# Tuning a minibinder against bacterial polynucleotide kinase

The surface this binder covers is a helical stretch of a bacterial polynucleotide kinase, where nonpolar side chains sit among small polar and charged ones. The binder is a 79-residue miniprotein that meets it with its third and fourth helices. All structures and binding effects described here are computed, and none has been measured.

Target sequence, possibly a single domain of the enzyme: MGKWIGCDLDGCLAEYHDWHGPDHIGDPIPLMMSRVRAWRETGFEVRIFTARASDPKAVPPVREWLKKHGLGDMKITNEKDFEMVTCWDDRCVQVEPNTGRRVDGKLDI

Starting binder: SREEEVKRDYEEIMRLLKKGENKKALALLRRFFEDKEKYPEYLLFFMLVYVMEAMYDAGEINLKEMNEILLEIEKKIDQ

This is the structural model for those sequences.
């Protein structure tokens, strides 16, 4: 099993302002789309890493959205494993390894 | 050679960004997209990301302007 990059959907790859059901996914966020296209072109596997994958009924709309934007063969998951290199997500807080300290220097959640 | 020319073109973008001449870098990159078959697609996208981030961080464009540029260029690639 090869290494992969995790890319969140809502708020990261797709515009997100509010939940409108599993069938609604916002327009692609252009900068993040450019990154994903570049990574895949160089041979990195990118997976959609999304909470939507926790509901089997929510997966087909994500697949169709990916197909619409030329990414239809990407895996969709809500689980990480030891092969995930990085996770790109608007709601993550990076910590310095083995310290518990925030990289960004902020104090909020 | 084409390989050497592509390398020179990439190095020129990076040189302009290091000097903070981000608007010149964008103008040059747009010319590369007009001849997109010359370049590996991944290289065009990486240069695009680098230029956009540099311009945004420098306050030369806002998010709306960045998205407009990216969408405009994406259309040209997908044509």
């Amino acid at each position: 099993m090869g290494k992969w990059i995790g890319c969140d959907l809502d708020g990261c790859l797709a515009e997100y302002h509010d939940w409108h059901g599993p069938d609604h996914i916002g327009d692609p966020i252009p900068l993040m789309m450019s990154r994903v296209r570049a990574w895949r072109e160089t041979g990195f596997e990118v997976r959609i890493f999304t909470a939507r994958a926790s509901d089997p009924k929510a997966v087909p709309p994500v697949r169709e959205w990916l197909k619409k934007h030329g990414l239809g063969d990407m895996k969709i998951t809500n689980e990480k494993d030891f092969e995930m290199v990085t996770c790109w997500d608007d709601r993550c807080v990076q910590v310095e390894p083995n310290t518990g300290r925030r990289v960004d220097g902020k104090l909020d959640i | 050679s084409r390989e050497e020319e592509v390398k020179r073109d990439y190095e020129e973008i990076m040189r302009l960004l290091k000097k903070g001449e981000n608007k010149k870098a964008l103008a040059l990159l747009r010319r590369f997209f007009e001849d997109k078959e010359k370049y590996p697609e991944y290289l065009l996208f990486f240069m695009l990301v680098y230029v956009m981030e540099a311009m945004y961080d420098a306050g030369e464009i806002n998010l709306k302007e960045m998205n407009e540029i990216l969408l405009e260029i994406e259309k040209k690639i997908d044509q």

The site runs from target Pro30 and Leu31, past Ser34, Arg35 and Arg37, to Ala38, Trp39, Glu41 and Thr42. Each step mutates the running best and is compared with it.

## Step 1: Glu41Lys/Leu70Val

Binder Glu41, on helix 3, forms a salt bridge with target Arg37 but also lies near the target's own Glu41. Binder Leu70, on helix 4, rests against target Pro30 and Leu31.

The double mutant is predicted to bind much more tightly and becomes the running best. Lys41 lies against target Glu41, while Val70 keeps only Pro30. Binder Phe45 shifts from target Ser34 to Glu41, Met52 reaches target Leu31, and Glu74 hydrogen-bonds to target Ser34. Relief of charge repulsion is a plausible reason, although neither mutation is tested alone.

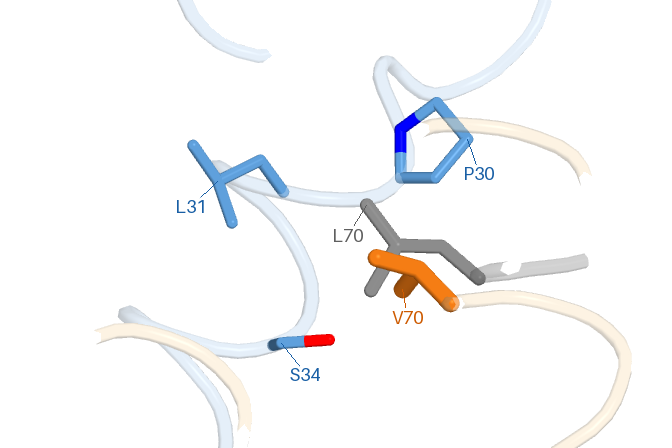
Leu70Val beside target Pro30, Leu31 and Ser34, with the old side chain gray, the new one orange and target residues blue. Each close-up shows one of several predicted models, with close polar atoms joined by dashes; the text goes by what most predictions agree on, which may be fewer bonds.

## Step 2: Met52Leu

Binder Met52, on helix 3, touches target Leu31. Leucine here is predicted to destabilize the complex severely. It hardly reaches Leu31, although binder Val70 now does. Binder Glu74 also stops packing against target Ser34, and Asp78 loses its salt bridge to target Arg37. The branched leucine may lack methionine's reach and flexibility.

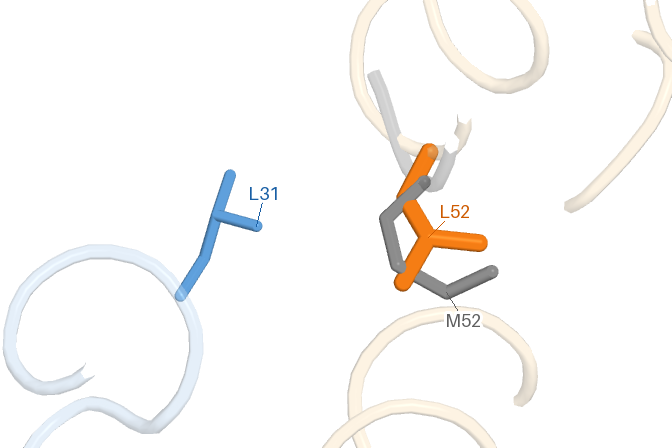
Met52Leu next to target Leu31.

## Step 3: Ile77Leu

Ile77, on binder helix 4, makes no lasting contact with the target. The swap is predicted to be harmless, with no real gain, and is not kept. Leucine stays out of the interface too. The Glu74 and Asp78 contacts lost in step 2 also vanish here, so their loss probably does not explain that earlier drop.

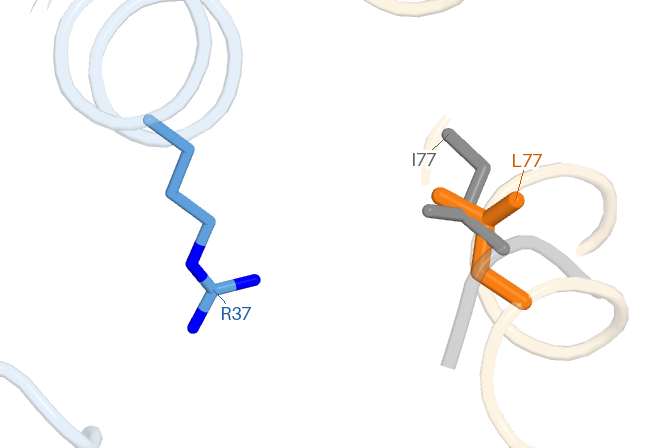
Ile77Leu shown with target Arg37.

## Step 4: Phe46Glu

On binder helix 3, Phe46 lies across target Ala38, Trp39 and Thr42. Glutamate is expected to reduce affinity sharply. It only grazes Ala38, and binder Tyr42 loses touch with target Thr42. This largely nonpolar patch probably suits a broad ring far better than a charge that prefers to stay in water.

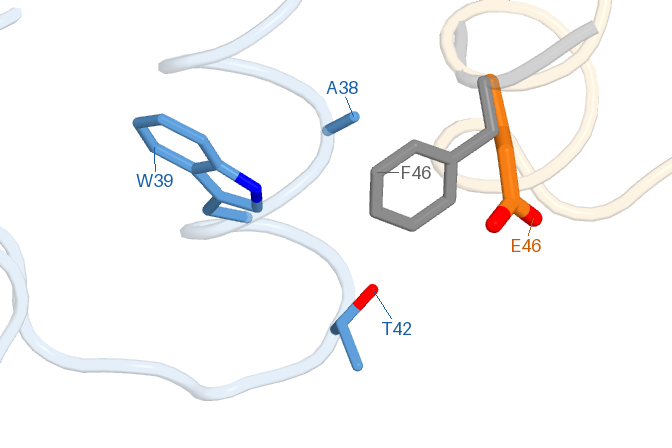
Phe46Glu with target Ala38, Trp39 and Thr42.

## Step 5: Met66Val

Met66, on binder helix 4, leans on target Leu31. The valine variant is predicted to bind much more weakly. Valine still touches Leu31, so the contacts do not explain the result. A short, beta-branched residue may fit less snugly or support the helix less well.

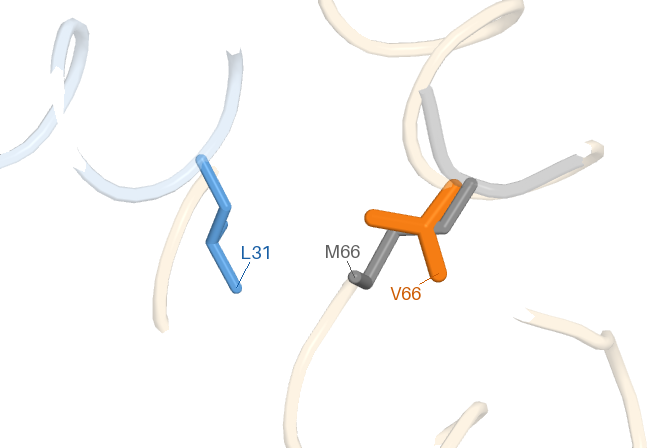
Met66Val beside target Leu31.

## Step 6: Asp78Trp

Near the end of binder helix 4, Asp78 pairs with target Arg37. Tryptophan is predicted to be harmful. Its ring settles against Arg37 and binder Phe45 regains target Ser34, but the salt bridges from binder positions 74 and 78 to that arginine are gone. The added packing apparently does not make up for the lost charge pairing.

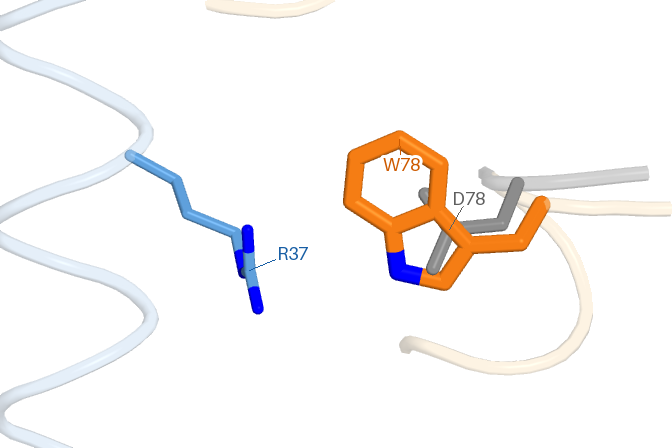
Asp78Trp next to target Arg37.

## Step 7: Phe45Asp/Val49Tyr

Both residues lie on binder helix 3, where Phe45 covers target Arg37, Ala38 and Glu41, and Val49 nestles among target Leu31, Ser34 and Arg35.

Together the mutations are predicted to destabilize the complex greatly. The binder can no longer be placed reliably, so new contacts cannot be read. Aspartate may repel target Glu41 and tyrosine may be too large for the valine's space, but their effects cannot be separated.

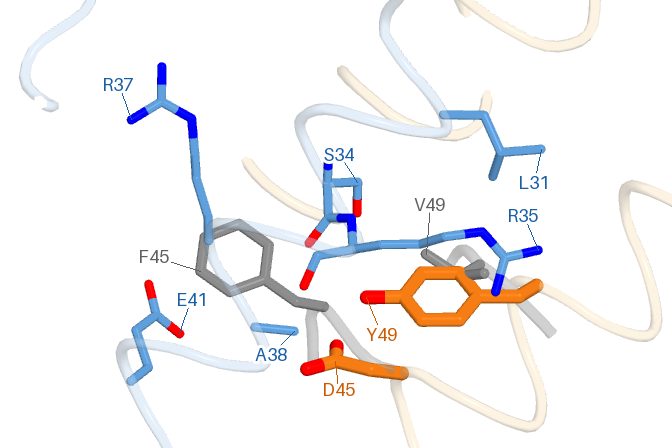
Phe45Asp/Val49Tyr with target Leu31, Ser34, Arg35, Arg37, Ala38 and Glu41.

## Step 8: Phe46Ser/Leu48Phe

Binder Phe46 sits on target Ala38, Trp39 and Thr42, while Leu48, on the same helix, just brushes target Ser34. Much weaker binding is predicted for this pair, and no dependable arrangement of the complex emerges. Losing the Phe46 ring is a likely cause given step 4, though the added bulk at position 48 could contribute.

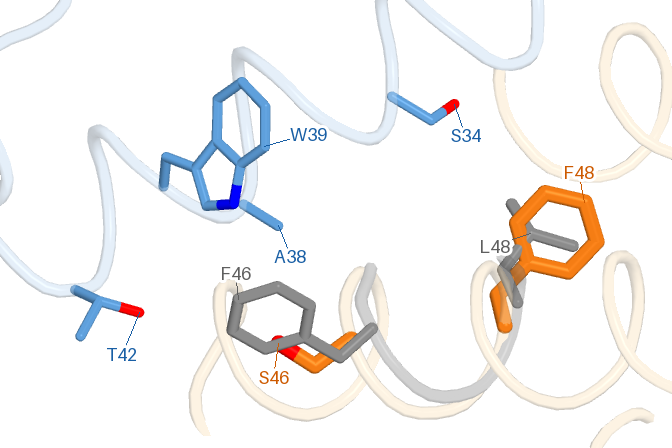
Phe46Ser/Leu48Phe with target Ser34, Ala38, Trp39 and Thr42.

## Step 9: Val70Ile

Binder Val70, carried over from step 1, touches only target Pro30. Isoleucine is expected to enhance affinity, and it joins the running best.

Ile70 spans target Pro30 and Leu31. Binder Glu53 also gains contact with Leu31 as Met52 loses it, and binder Glu74 no longer packs against target Ser34. The extra carbon probably fills out the fit over this nonpolar end of the site. Since the Met52 contact seems dispensable here, the reason for step 2 remains uncertain.

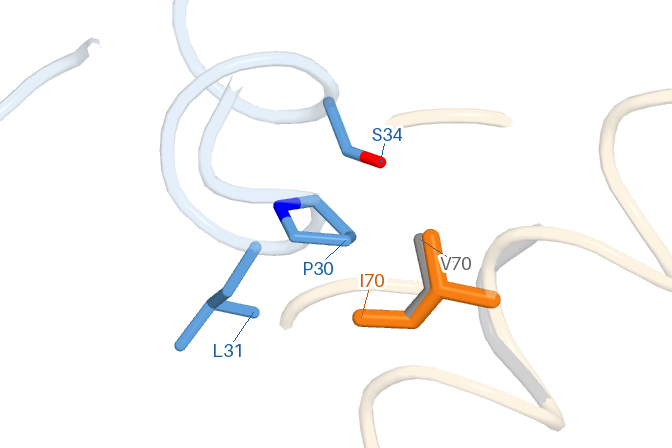
Val70Ile beside target Pro30, Leu31 and Ser34.

## Step 10: Glu53Trp/Glu74Asp

Glu53, on binder helix 3, touches target Leu31 and forms a salt bridge with Arg35. Glu74, on binder helix 4, hydrogen-bonds to target Ser34 and pairs with Arg37.

The combination is predicted to be very harmful and leaves the binder's position uncertain. Tryptophan cannot form a salt bridge, and aspartate may be too short to reach glutamate's partners. Either or both could be responsible.

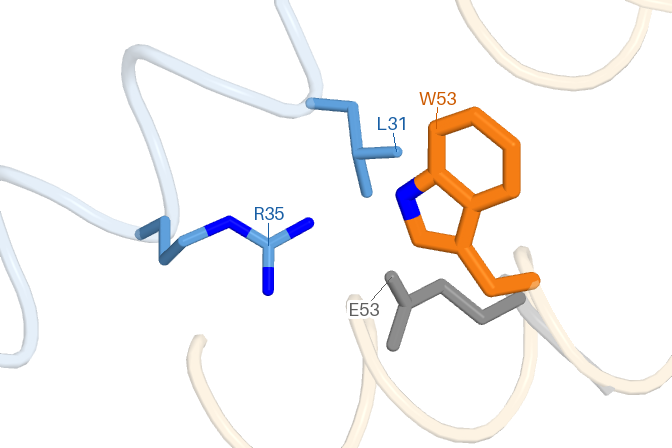
Glu53Trp with target Leu31 and Arg35, the variant overlaid on the earlier design's pose.

## Step 11: Phe45Arg

The ring of binder Phe45 lies over target Arg37, Ala38 and Glu41. Arginine is predicted to stabilize the complex and is carried forward.

Arg45 covers the same residues and adds a salt bridge to target Glu41. Binder Tyr42 gains contact with target Ala38 and a backbone hydrogen bond to target Glu41. In exchange, Arg45 sits near the like-charged target Arg37, binder Glu74 and Asp78 lose their bridges to that residue, and binder Lys41 draws back from target Glu41. The new interactions seem to outweigh these costs, perhaps because arginine offers both a long stem for packing and a charged tip.

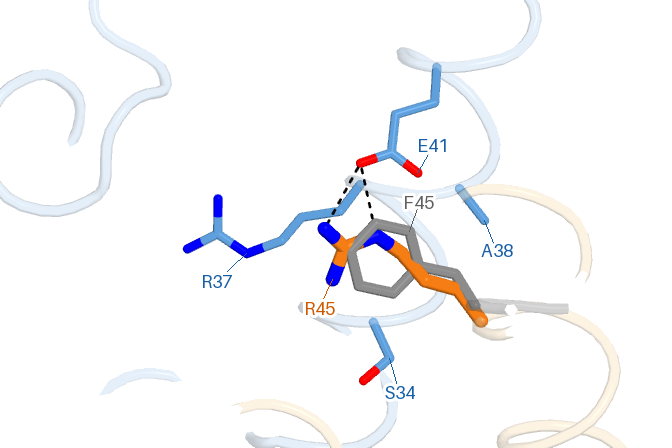
Phe45Arg among target Ser34, Arg37, Ala38 and Glu41.

## Step 12: Glu74Phe

Binder Glu74 now holds the target through its hydrogen bond to Ser34. With phenylalanine, the design is predicted to bind more weakly. The ring meets target Met33 and Ser34 but cannot replace that bond, suggesting that nonpolar contact is a poor substitute here.

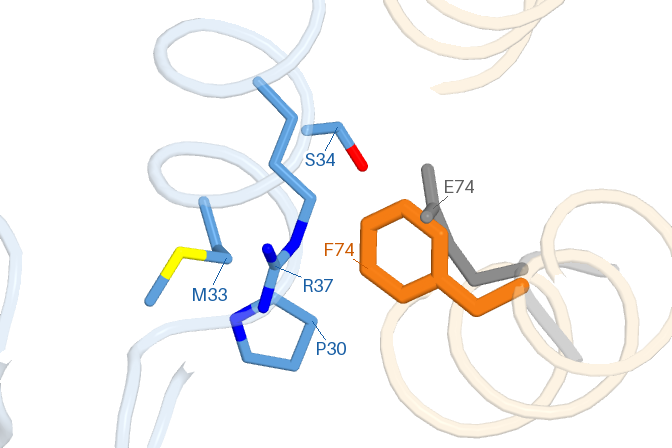
Glu74Phe with target Pro30, Met33, Ser34 and Arg37.

## Step 13: Arg45Met

Binder Arg45 runs along target Arg37 and Ala38 and pairs with target Glu41. Methionine is expected to reduce affinity. It keeps Arg37 and Ala38 but loses Glu41, which binder Lys41 touches again, and binder Tyr42 gives up its gains from step 11. Because methionine is also long and flexible, this points to arginine's charged tip as the useful feature.

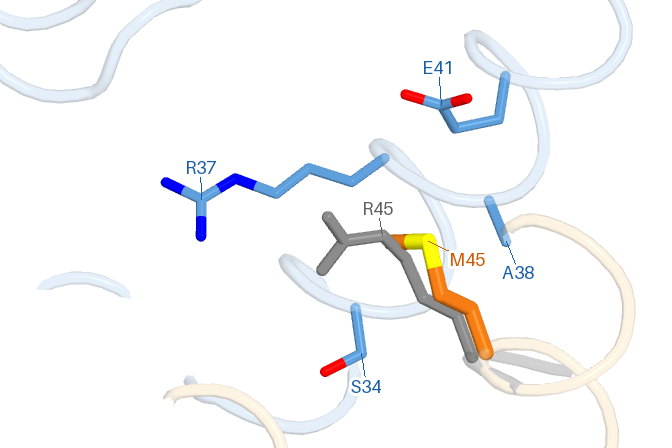
Arg45Met among target Ser34, Arg37, Ala38 and Glu41.

## Step 14: Tyr42Thr

Tyr42, on binder helix 3, contacts target Ala38, Glu41 and Thr42 and has a backbone hydrogen bond to that glutamate. The mutation is predicted to destabilize the complex. The new threonine retains only packing against target Glu41, and binder Phe46 loses target Thr42. A small side chain probably cannot cover this end of the site as the ring does.

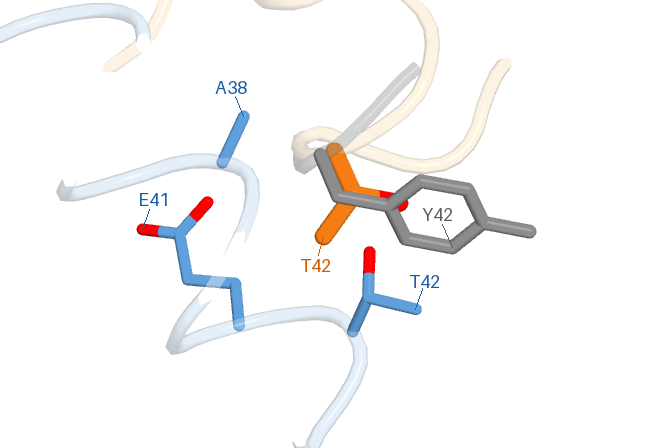
Binder Tyr42Thr beside target Ala38, Glu41 and Thr42.

## Step 15: Glu53Val

Binder Glu53 rests on target Leu31 while pairing with target Arg35. Valine is predicted to be strongly harmful. The Leu31 contact survives, but the salt bridge disappears and binder Tyr42 slips off target Ala38. The charge pair is the likely main loss, which would also fit step 10.

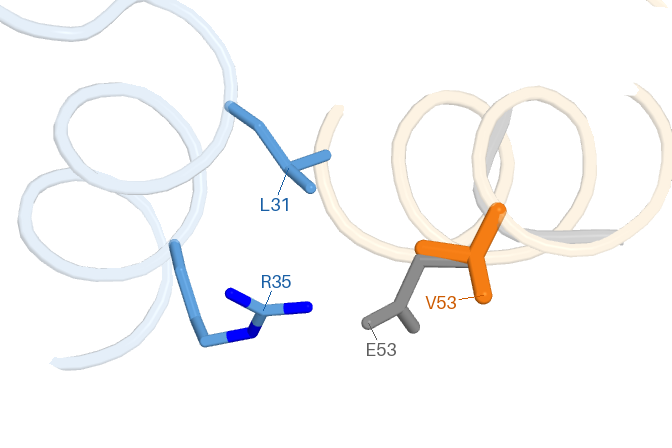
Glu53Val next to target Leu31 and Arg35.

## Step 16: Arg45Glu

This mutation reverses the charge of binder Arg45, which contacts target Arg37, Ala38 and Glu41. It is expected to reduce affinity greatly.

Glu45 packs only against Ala38 and puts its negative charge near target Glu41. Binder Lys41 regains that glutamate, but binder Tyr42 loses target Ala38 and Phe46 loses target Thr42. Repulsion would explain why an acid fares worse than neutral methionine, and suggests that target Glu41 matters more to this position than Arg37.

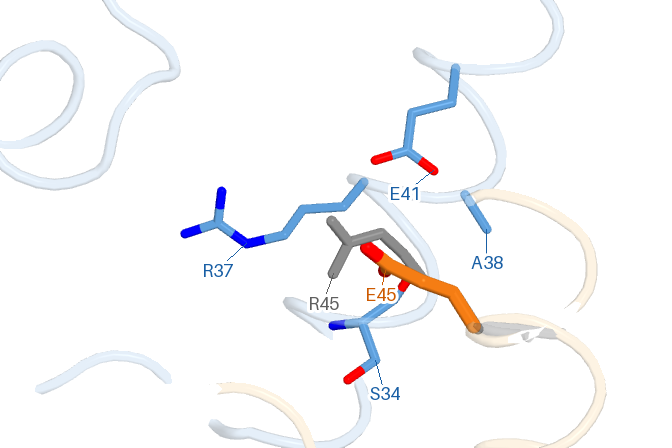
Arg45Glu among target Ser34, Arg37, Ala38 and Glu41.

## Step 17: Lys41Ala/Glu74His

Binder Lys41 now only skims target Glu41, and binder Glu74 hydrogen-bonds to target Ser34. The variant is predicted to bind more weakly. Alanine has the same marginal contact, while histidine keeps a hydrogen bond to Ser34 and also presses against it. The contacts offer no clear explanation. Longer-range charge effects may matter, but neither mutation can be singled out.

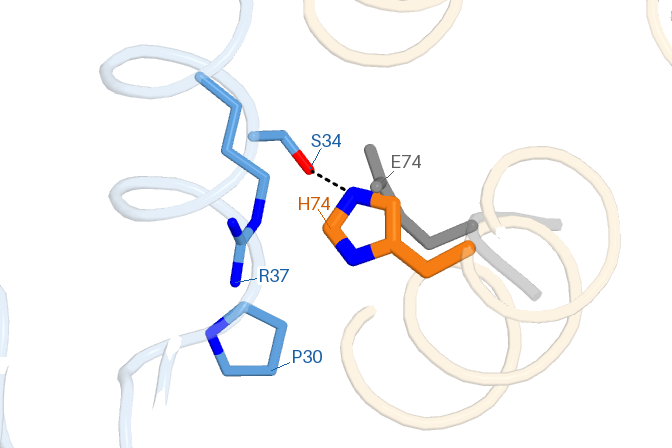
Glu74His with target Pro30, Ser34 and Arg37.

## Step 18: Ile70Trp

Binder Ile70 covers target Pro30 and Leu31. Tryptophan is predicted to destabilize the complex severely. It keeps those contacts and adds packing and a hydrogen bond to target Ser34, yet binder Leu71 loses target Pro30. The large ring may wedge helix 4 away from the surface, gaining contacts at the expense of the overall fit.

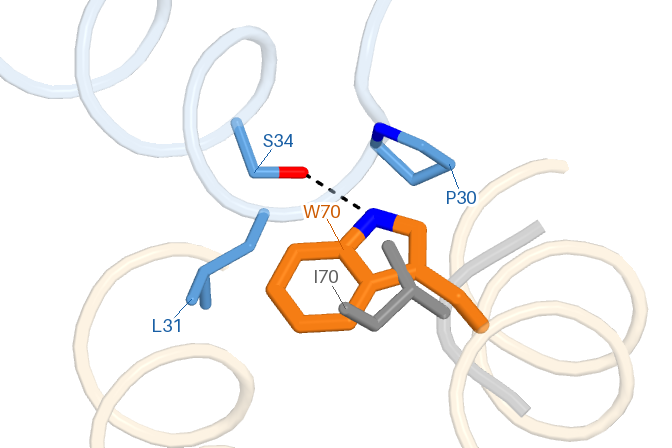
Ile70Trp beside target Pro30, Leu31 and Ser34.

## The final design: Glu41Lys/Phe45Arg/Leu70Ile

The best design overall is the one from step 11, which includes the gains of steps 1 and 9. It is predicted to bind much more tightly than the start, and its interface is modelled with confidence.

Final binder: SREEEVKRDYEEIMRLLKKGENKKALALLRRFFEDKEKYPKYLLRFMLVYVMEAMYDAGEINLKEMNEIILEIEKKIDQ

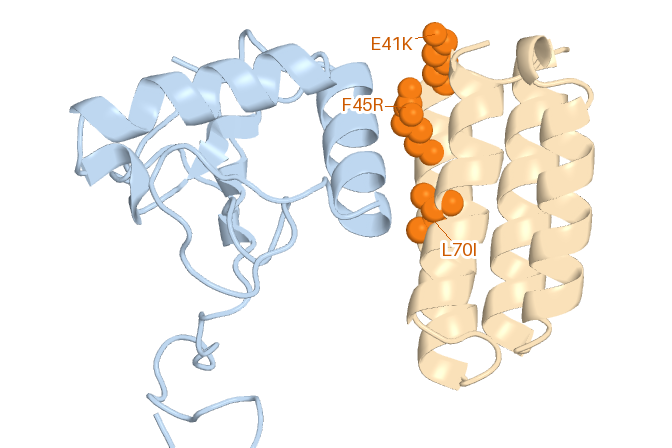
The whole final complex, with the target pale blue, the binder pale orange and side chains that differ from the start as orange spheres.

## What this target wants from a binder

The predictions favor well-fitted nonpolar contact at both ends of the site. Around target Pro30 and Leu31, that means methionine at binder position 66 and a medium-sized aliphatic residue, isoleucine, at 70, with binder Val49, Asn67 and Leu71 completing the surface. Methionine is also preferred to leucine at 52, despite lacking a steady contact in the final model. Around target Ala38, Trp39 and Thr42, the rings of binder Tyr42 and Phe46 are favored.

For the polar residues, the predictions favor matched partners: binder Glu53 for target Arg35, binder Arg45 for target Glu41, and binder Glu74 for target Ser34. Salt bridges to target Arg37 appear less important, since the final design does without them.

The predictions argue against acids at binder positions 45 and 46, and possibly 41, against shrinking 42 or 66, and against removing the charge at 53. They also disfavor the large aromatics tried at 70, 74 and 78, even though each makes new contact with the target.